# Mutational analysis of a minibinder designed against HisIE

The starting design was an 87-residue, three-helix minibinder modelled against the bacterial histidine biosynthesis bifunctional protein HisIE. All structures and binding outcomes described here were computed, not measured.

Target sequence: MPVIVQDFSTKQVLMMAWMNESAWQKTVSTREMWFWSRSRQELWHKGATSGHVQKVIRISVDCDSDVLLAEVDPAGGIACHTGAVSCFFTEVLNAGDRG

Starting binder sequence: GSSSQEELFQQLIKLLKEFVKLERAAKDGNPGLKEKAKEIFEKFMEAFKQLQKAQGNGDDDADFFDDDDEQDSFAEEFAEMKKWLES

Predicted starting complex, target first:
Amino acid sequence: MPVIVQDFSTKQVLMMAWMNESAWQKTVSTREMWFWSRSRQELWHKGATSGHVQKVIRISVDCDSDVLLAEVDPAGGIACHTGAVSCFFTEVLNAGDRG
Amino acid sequence: GSSSQEELFQQLIKLLKEFVKLERAAKDGNPGLKEKAKEIFEKFMEAFKQLQKAQGNGDDDADFFDDDDEQDSFAEEFAEMKKWLES
């Protein structure tokens, strides 16, 4: 499944990549973006060596569940929504965030 | 203004959805769809470039990888898509 990564504060589109179920599970458990490399057939943790990880603020799906939108803090210094782990999961399960 | 960036963003998502469907169909035994996938990918790249320009990047050669982390496979994914489209 493709994912568009956006800075949550500026709304700047940062990148696009692919997620599979393993990348999704890692992203949910760590609250940091993990992707699936189709060319390498492996997970990759964005910024794992450099420290420029993308802290997950919110992940949503579009209305037909074909594309993920990941709103992130690329600086890693902004707290996500306090207690937001359950909100994060609820928004993904509900497909199409109505903000 | 901000509504123009939102329109570009929605167009970007729509084009990505179309590309993914065409890529899958072309690889699943319908290679005639590869030319359509190329057309959609080019429109996606143009929408991304316009969105980056509107967001203040201002670069004519807008890169999809805008960080210094050489371990990032984001550029590898785009190179792989381009390689497939050109093959």
């Amino acid at each position: 499944m493709p994912v568009i990564v956006q800075d949550f504060s500026t709304k700047q589109v940062l990148m696009m990549a692919w997620m599979n179920e393993s990348a999704w599970q890692k992203t949910v458990s760590t609250r940091e973006m993990w992707f699936w490399s189709r060319s390498r057939q492996e997970l990759w943790h964005k910024g794992a060596t450099s420290g420029h990880v993308q802290k997950v603020i919110r992940i949503s799906v579009d209305c037909d569940s074909d594309v993920l939108l990941a709103e992130v803090d690329p600086a890693g210094g902004i707290a996500c929504h306090t207690g937001a782990v359950s909100c994060f999961f609820t928004e993904v399960l509900n497909a199409g965030d109505r903000g | 203004g901000s509504s123009s960036q939102e329109e570009l963003f929605q167009q970007l998502i729509k084009l990505l959805k179309e590309f993914v469907k065409l890529e899958r169909a072309a690889k699943d035994g319908n290679p005639g769809l590869k030319e359509k996938a190329k057309e959609i990918f080019e429109k996606f790249m143009e929408a991304f470039k316009q969105l980056q320009k509107a967001q203040g990047n201002g670069d004519d050669d807008a890169d999809f990888f805008d960080d210094d982390d050489e371990q990032d496979s984001f550029a590898e994914e785009f190179a792989e898509m381009k390689k497939w489209l050109e093959s």

Binder helix 1 lay across a hydrophobic patch formed by target P2, I4, M16 and V67, beside the acidic D62–D66 loop. Helix 2 covered target V13, and helix 3 reached target W18, W44 and S37–S39. Each candidate was compared with the parent sequence, the best design at that point, and mutations were carried forward only where stated.

## 1. F64Y+E77M

Binder F64 grazed target L14 and M15, while E77 hydrogen-bonded to target W18 and the R38–S39 backbone and paired with R38. The prediction flagged F64Y+E77M as possibly neutral for affinity. The binder shifted, Y64 made no lasting contact, and M77 rested on target M16, A17 and W18. Hydrophobic packing may have offset the lost polar bonds.

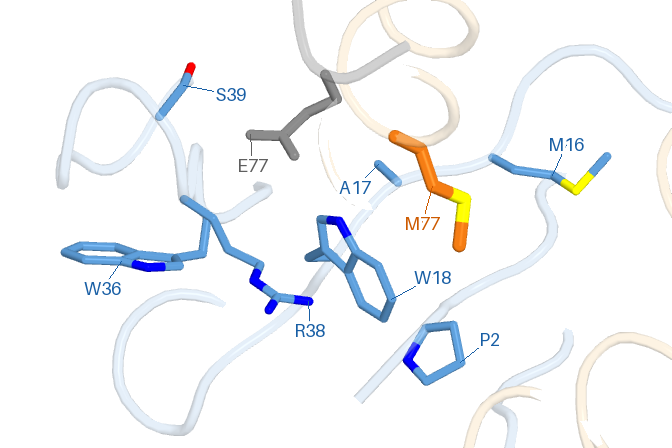
E77M near target M16, W18 and R38, with the old side chain gray, the new one orange and target residues blue. These views use one predicted model apiece and draw its polar contacts as dashes; some don't hold up in repeat predictions, and the text doesn't count them.

## 2. L16I+F78Y

Binder L16 sat against target P2, I4, M16 and V67; F78 had no stable partner. According to the model, L16I+F78Y likely had little effect on binding. I16 kept the same neighbors and Y78 remained unengaged, suggesting that the patch accepted either aliphatic isomer.

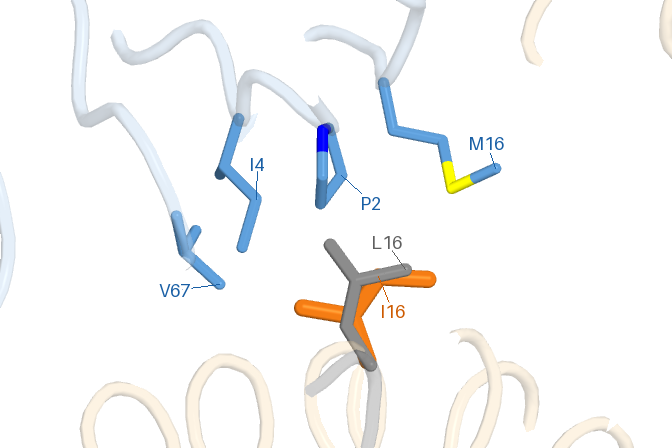
L16I among target P2, I4, M16 and V67.

## 3. L16R+K17F+Q55I

Binder L16 occupied the hydrophobic patch, K17 formed salt bridges with target D62 and D64, and Q55 hydrogen-bonded to the target backbone at K11 and V13. The predicted effect of L16R+K17F+Q55I was much weaker binding. No reliable pose emerged. Burying a charge, removing salt bridges and losing hydrogen bonds could each have contributed.

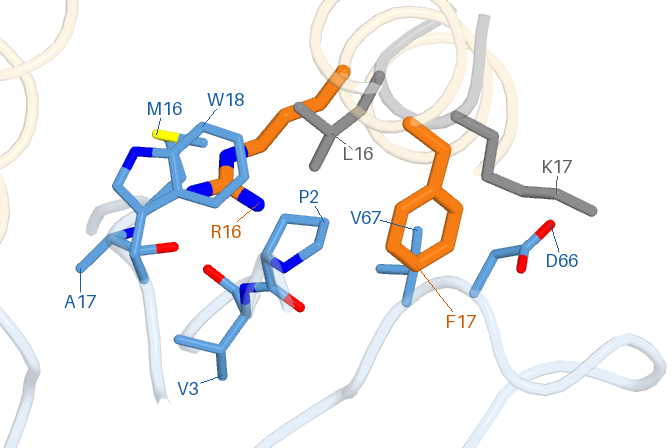
L16R and K17F laid onto the parent's pose, near target P2, M16, D66 and V67.

## 4. L16Q

Binder L16, which contacted target P2, I4, M16 and V67, was replaced alone. L16Q was flagged for a possible loss of predicted affinity. The binder could not be placed with confidence. Glutamine is close to leucine in size, so its polar amide probably suited the nonpolar patch poorly.

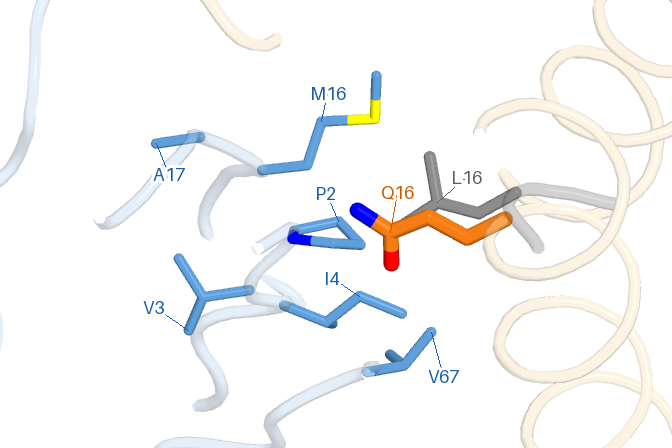
L16Q beside target P2, I4, M16 and V67.

## 5. V20T+E70D+S73I

Binder V20 touched target P2 and W18, S73 touched target W44, and E70 had no consistent contact. By the model's account, V20T+E70D+S73I likely enhanced binding, and all three were retained.

In a shifted pose, D70 formed a salt bridge with target K46 and hydrogen bonds with W44 and the G47 backbone. I73 lay against target R40 and W44, while T20 kept target P2. The shorter acid and the larger nonpolar side chain plausibly anchored helix 3, although their contributions were not separated.

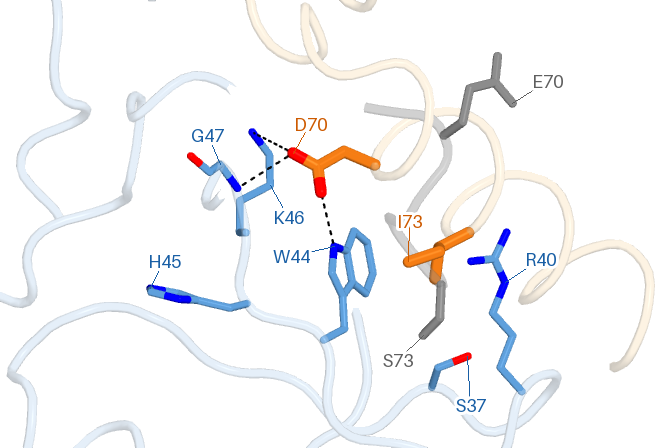
E70D and S73I near target R40, W44, K46 and G47, with the old binder laid onto the new pose.

## 6. E80F

Binder E80, on helix 3, rested against target S39. The expected effect of E80F was stronger binding, and it entered the parent sequence. F80 contacted both target R38 and S39, probably because its ring offered a broad surface for the arginine side chain to lie along.

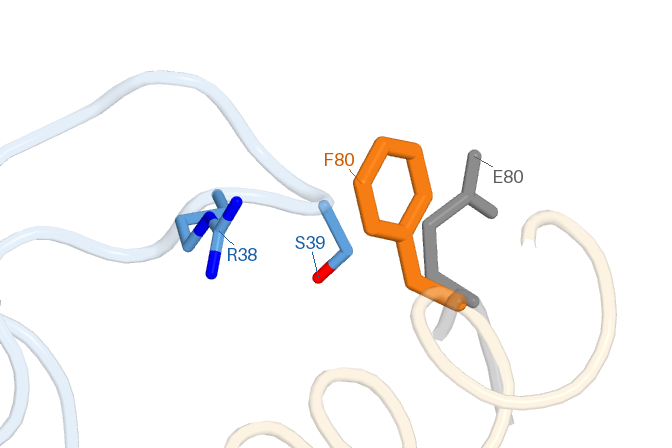
E80F beside target R38 and S39.

## 7. I13L

Binder I13, on helix 1, contacted target I4 and F89. I13L was flagged as possibly making no difference to computed affinity. L13 only skimmed target I4 and V67, suggesting that exact packing here mattered little.

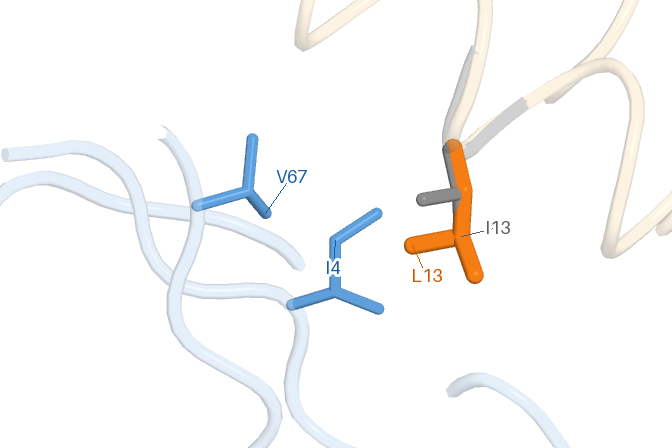
I13L near target I4 and V67, with the old binder laid onto the new pose.

## 8. D72E

Binder D72, on helix 3, only just reached target R40. The model indicated that D72E likely left binding unchanged. The longer E72 formed a salt bridge with that arginine while binder D69 lost its own, so one ion pair apparently replaced another.

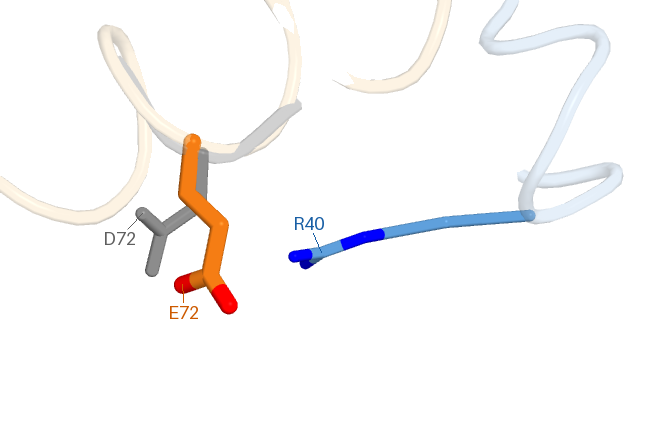
D72E beside target R40.

## 9. F48L+D67T+E76H

Binder F48 covered target V13 and M15, loop residue D67 hydrogen-bonded to target T49 and S50, and E76 paired with target R40. The likely effect of F48L+D67T+E76H was weaker predicted binding. L48 and H76 made only glancing contacts, and T67 disengaged. Reduced packing or the removal of either acid could have been responsible.

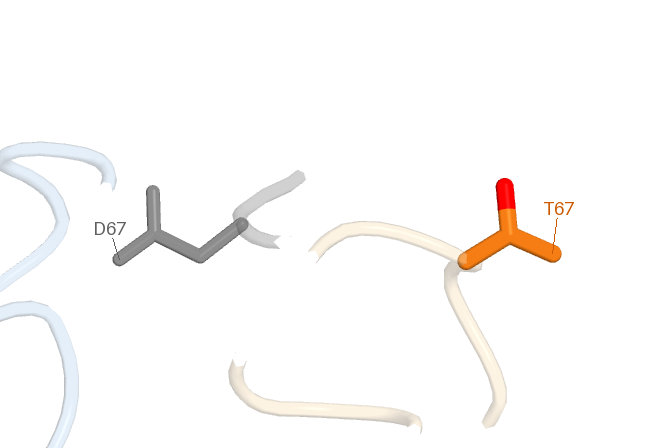
D67T, with the old binder laid onto the new pose and no target residue near enough to draw.

## 10. K17R+E77D

Binder K17 now paired with target D62 alone, while E77 hydrogen-bonded to target S37, S39 and the R38–S39 backbone. K17R+E77D was flagged for a possible gain in predicted affinity, and both mutations were kept.

R17 bridged target D62 and D64, D77 preserved the hydrogen bonds, and binder T20 gained one to the target D66 backbone. Arginine's broad guanidinium group may have spanned the acidic loop better, though neither mutation was tested alone.

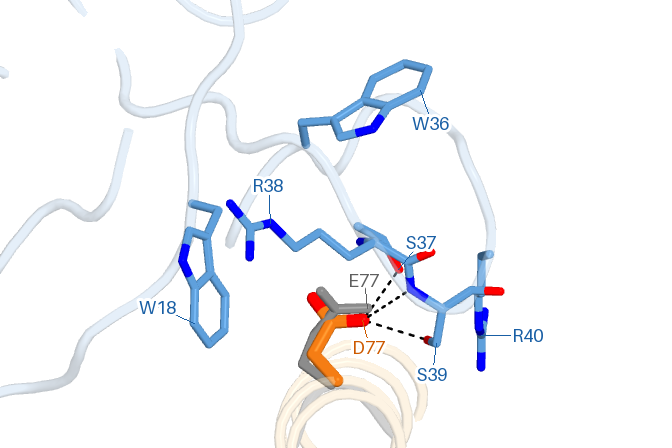
E77D beside target S37, R38 and S39.

## 11. I73D

Binder I73 lay against target R40 and W44. According to the model, I73D likely diminished binding greatly. D73 kept both neighbors and added a salt bridge to target R40, but helix 1 lost hydrogen bonds to the target S65–D66 backbone. The ion pair probably could not repay the cost of stripping water from a carboxylate beside tryptophan.

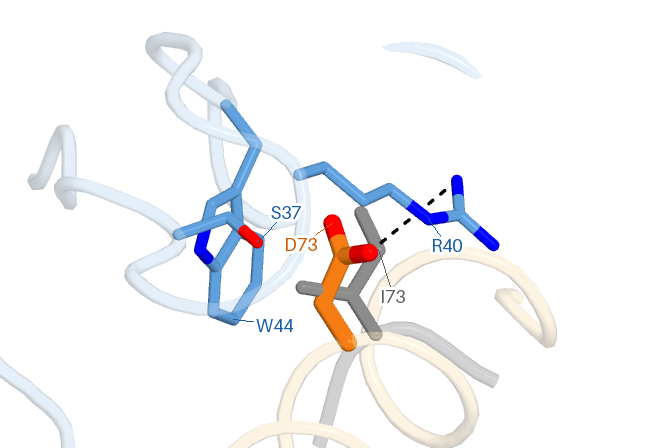
I73D near target S37, R40 and W44.

## 12. R17K+T20S+K21R

Binder R17 paired with target D62 and D64, T20 bonded to the target D66 backbone, and K21 paired with target D64 and D66. The computed effect of R17K+T20S+K21R was weaker binding. S20 kept its hydrogen bond, but neither K17 nor R21 formed a salt bridge with target D64. Leaving that acid unpaired was a plausible cause.

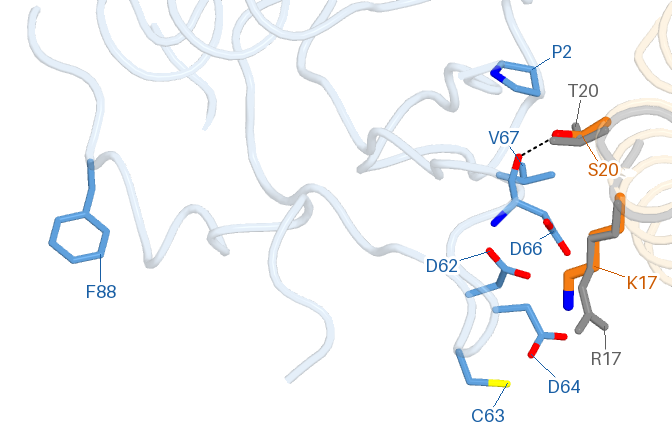
R17K and T20S near target P2, D62, D64 and D66.

## 13. S2L+F80Y

Binder S2, near the N-terminus, had no persistent contact, and F80 lay against target R38 and S39. The prediction flagged S2L+F80Y as a possible affinity gain, and both were carried forward. L2 remained unengaged and Y80 kept the same partners, so the contacts did not explain the result.

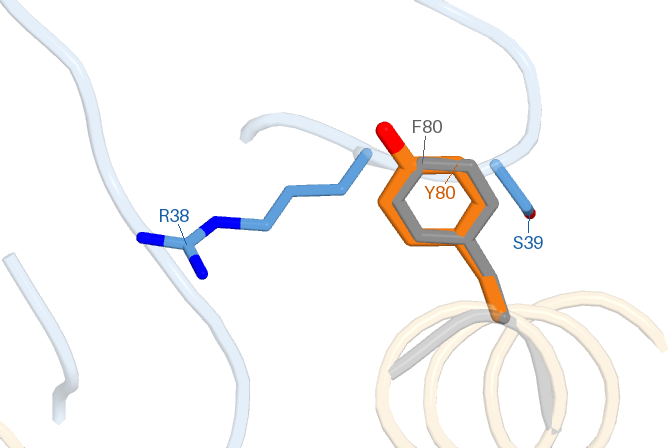
F80Y beside target R38 and S39.

## 14. Q5I+F19Y+F78M

Binder Q5 and F19, on helix 1, lacked stable target contacts, while F78 by now touched target M16. The model suggested that Q5I+F19Y+F78M likely enhanced binding, and the candidate became the parent sequence.

M78 reached both target M16 and W18, and binder F74 gained a contact with M16 as binder L16 lost one. Flexible methionine may have fitted this surface better, although indirect effects of I5 and Y19, both still unengaged, were not excluded.

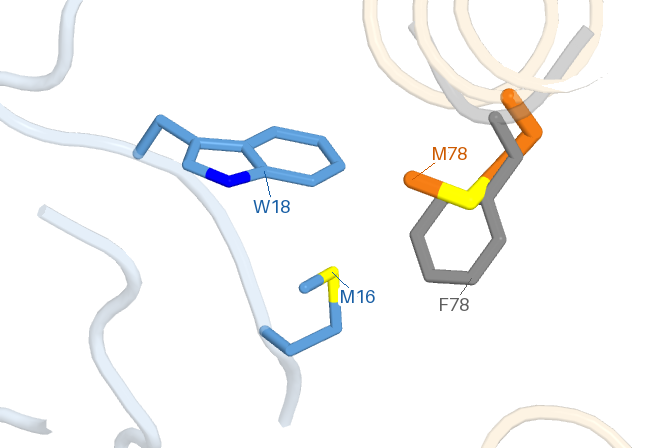
F78M beside target M16 and W18.

## 15. F65D+D67N+M78W

Binder loop residue F65 nestled against target M15, W44 and K46, D67 hydrogen-bonded to target T49 and S50, and M78 covered target M16 and W18. F65D+D67N+M78W was predicted to make binding much weaker.

D65 lost steady contact, N67 merely brushed target T49, and W78 kept only target M16. Losing the loop's aromatic anchor and its hydrogen-bonding carboxylate probably mattered, but the bulkier tryptophan may also have contributed.

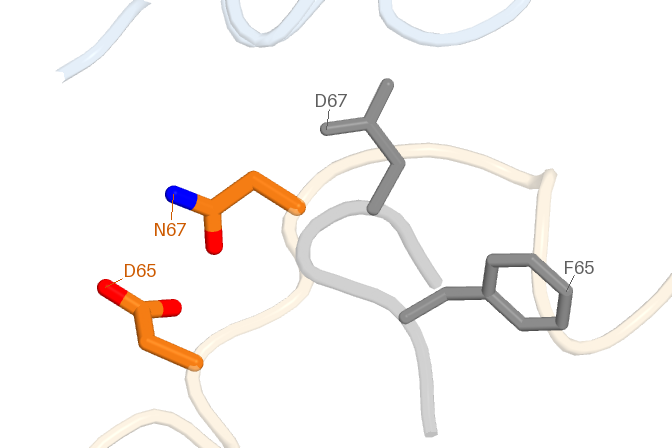
F65D and D67N, with the old binder laid onto the new pose and no target residue near enough to draw.

## 16. A47T

Binder A47, on helix 2, made no sustained target contact. A47T was flagged as possibly neutral for predicted affinity. T47 made none either, consistent with a position outside the interface.

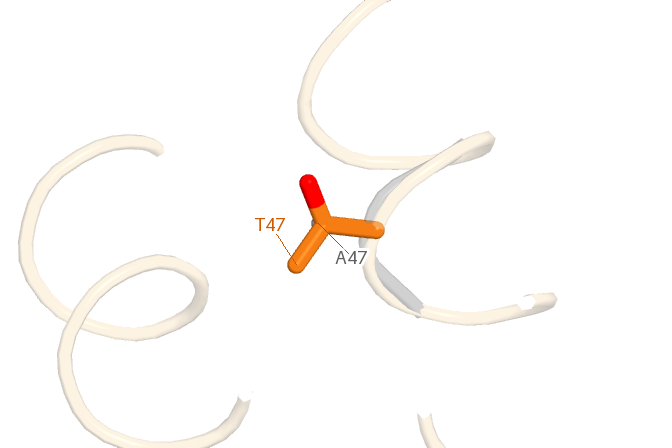
A47T, with no target residue near enough to draw.

## Final design and target preferences

Candidate 14 was the best design, with far better predicted binding than the start. It carried S2L+Q5I+K17R+F19Y+V20T+E70D+S73I+E77D+F78M+E80Y.

Final binder sequence: GLSSIEELFQQLIKLLREYTKLERAAKDGNPGLKEKAKEIFEKFMEAFKQLQKAQGNGDDDADFFDDDDDQDIFAEDMAYMKKWLES

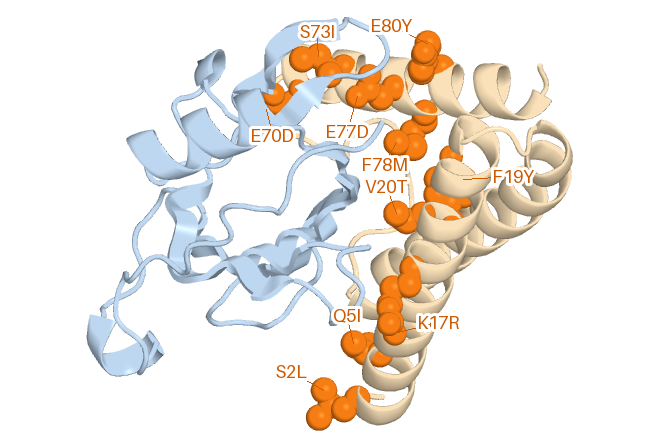
The final complex, with the target pale blue, the binder pale orange and side chains that differ from the start as orange spheres.

On binder helix 1, the predictions favored leucine or isoleucine at position 16 for the hydrophobic patch, with R17 and K21 pairing with target D62, D64 and D66. In helix 2 and the following loop, they favored keeping aromatic F48 and F65 against target M15, and D67 against target T49 and S50, although these were only varied alongside other mutations.

On helix 3, the preferred designs placed aspartates at 70 and 77 for polar bonds to target W44–G47 and S37–S39, respectively. They also had isoleucine at 73 against target W44, methionine at 78 against target M16 and W18, and an aromatic ring at 80 beside target R38. The predictions disfavored a polar residue at binder position 16, an acid at 73 even when it made a salt bridge, and combinations that stripped the binder loop of its contacts or left target D64 unpaired.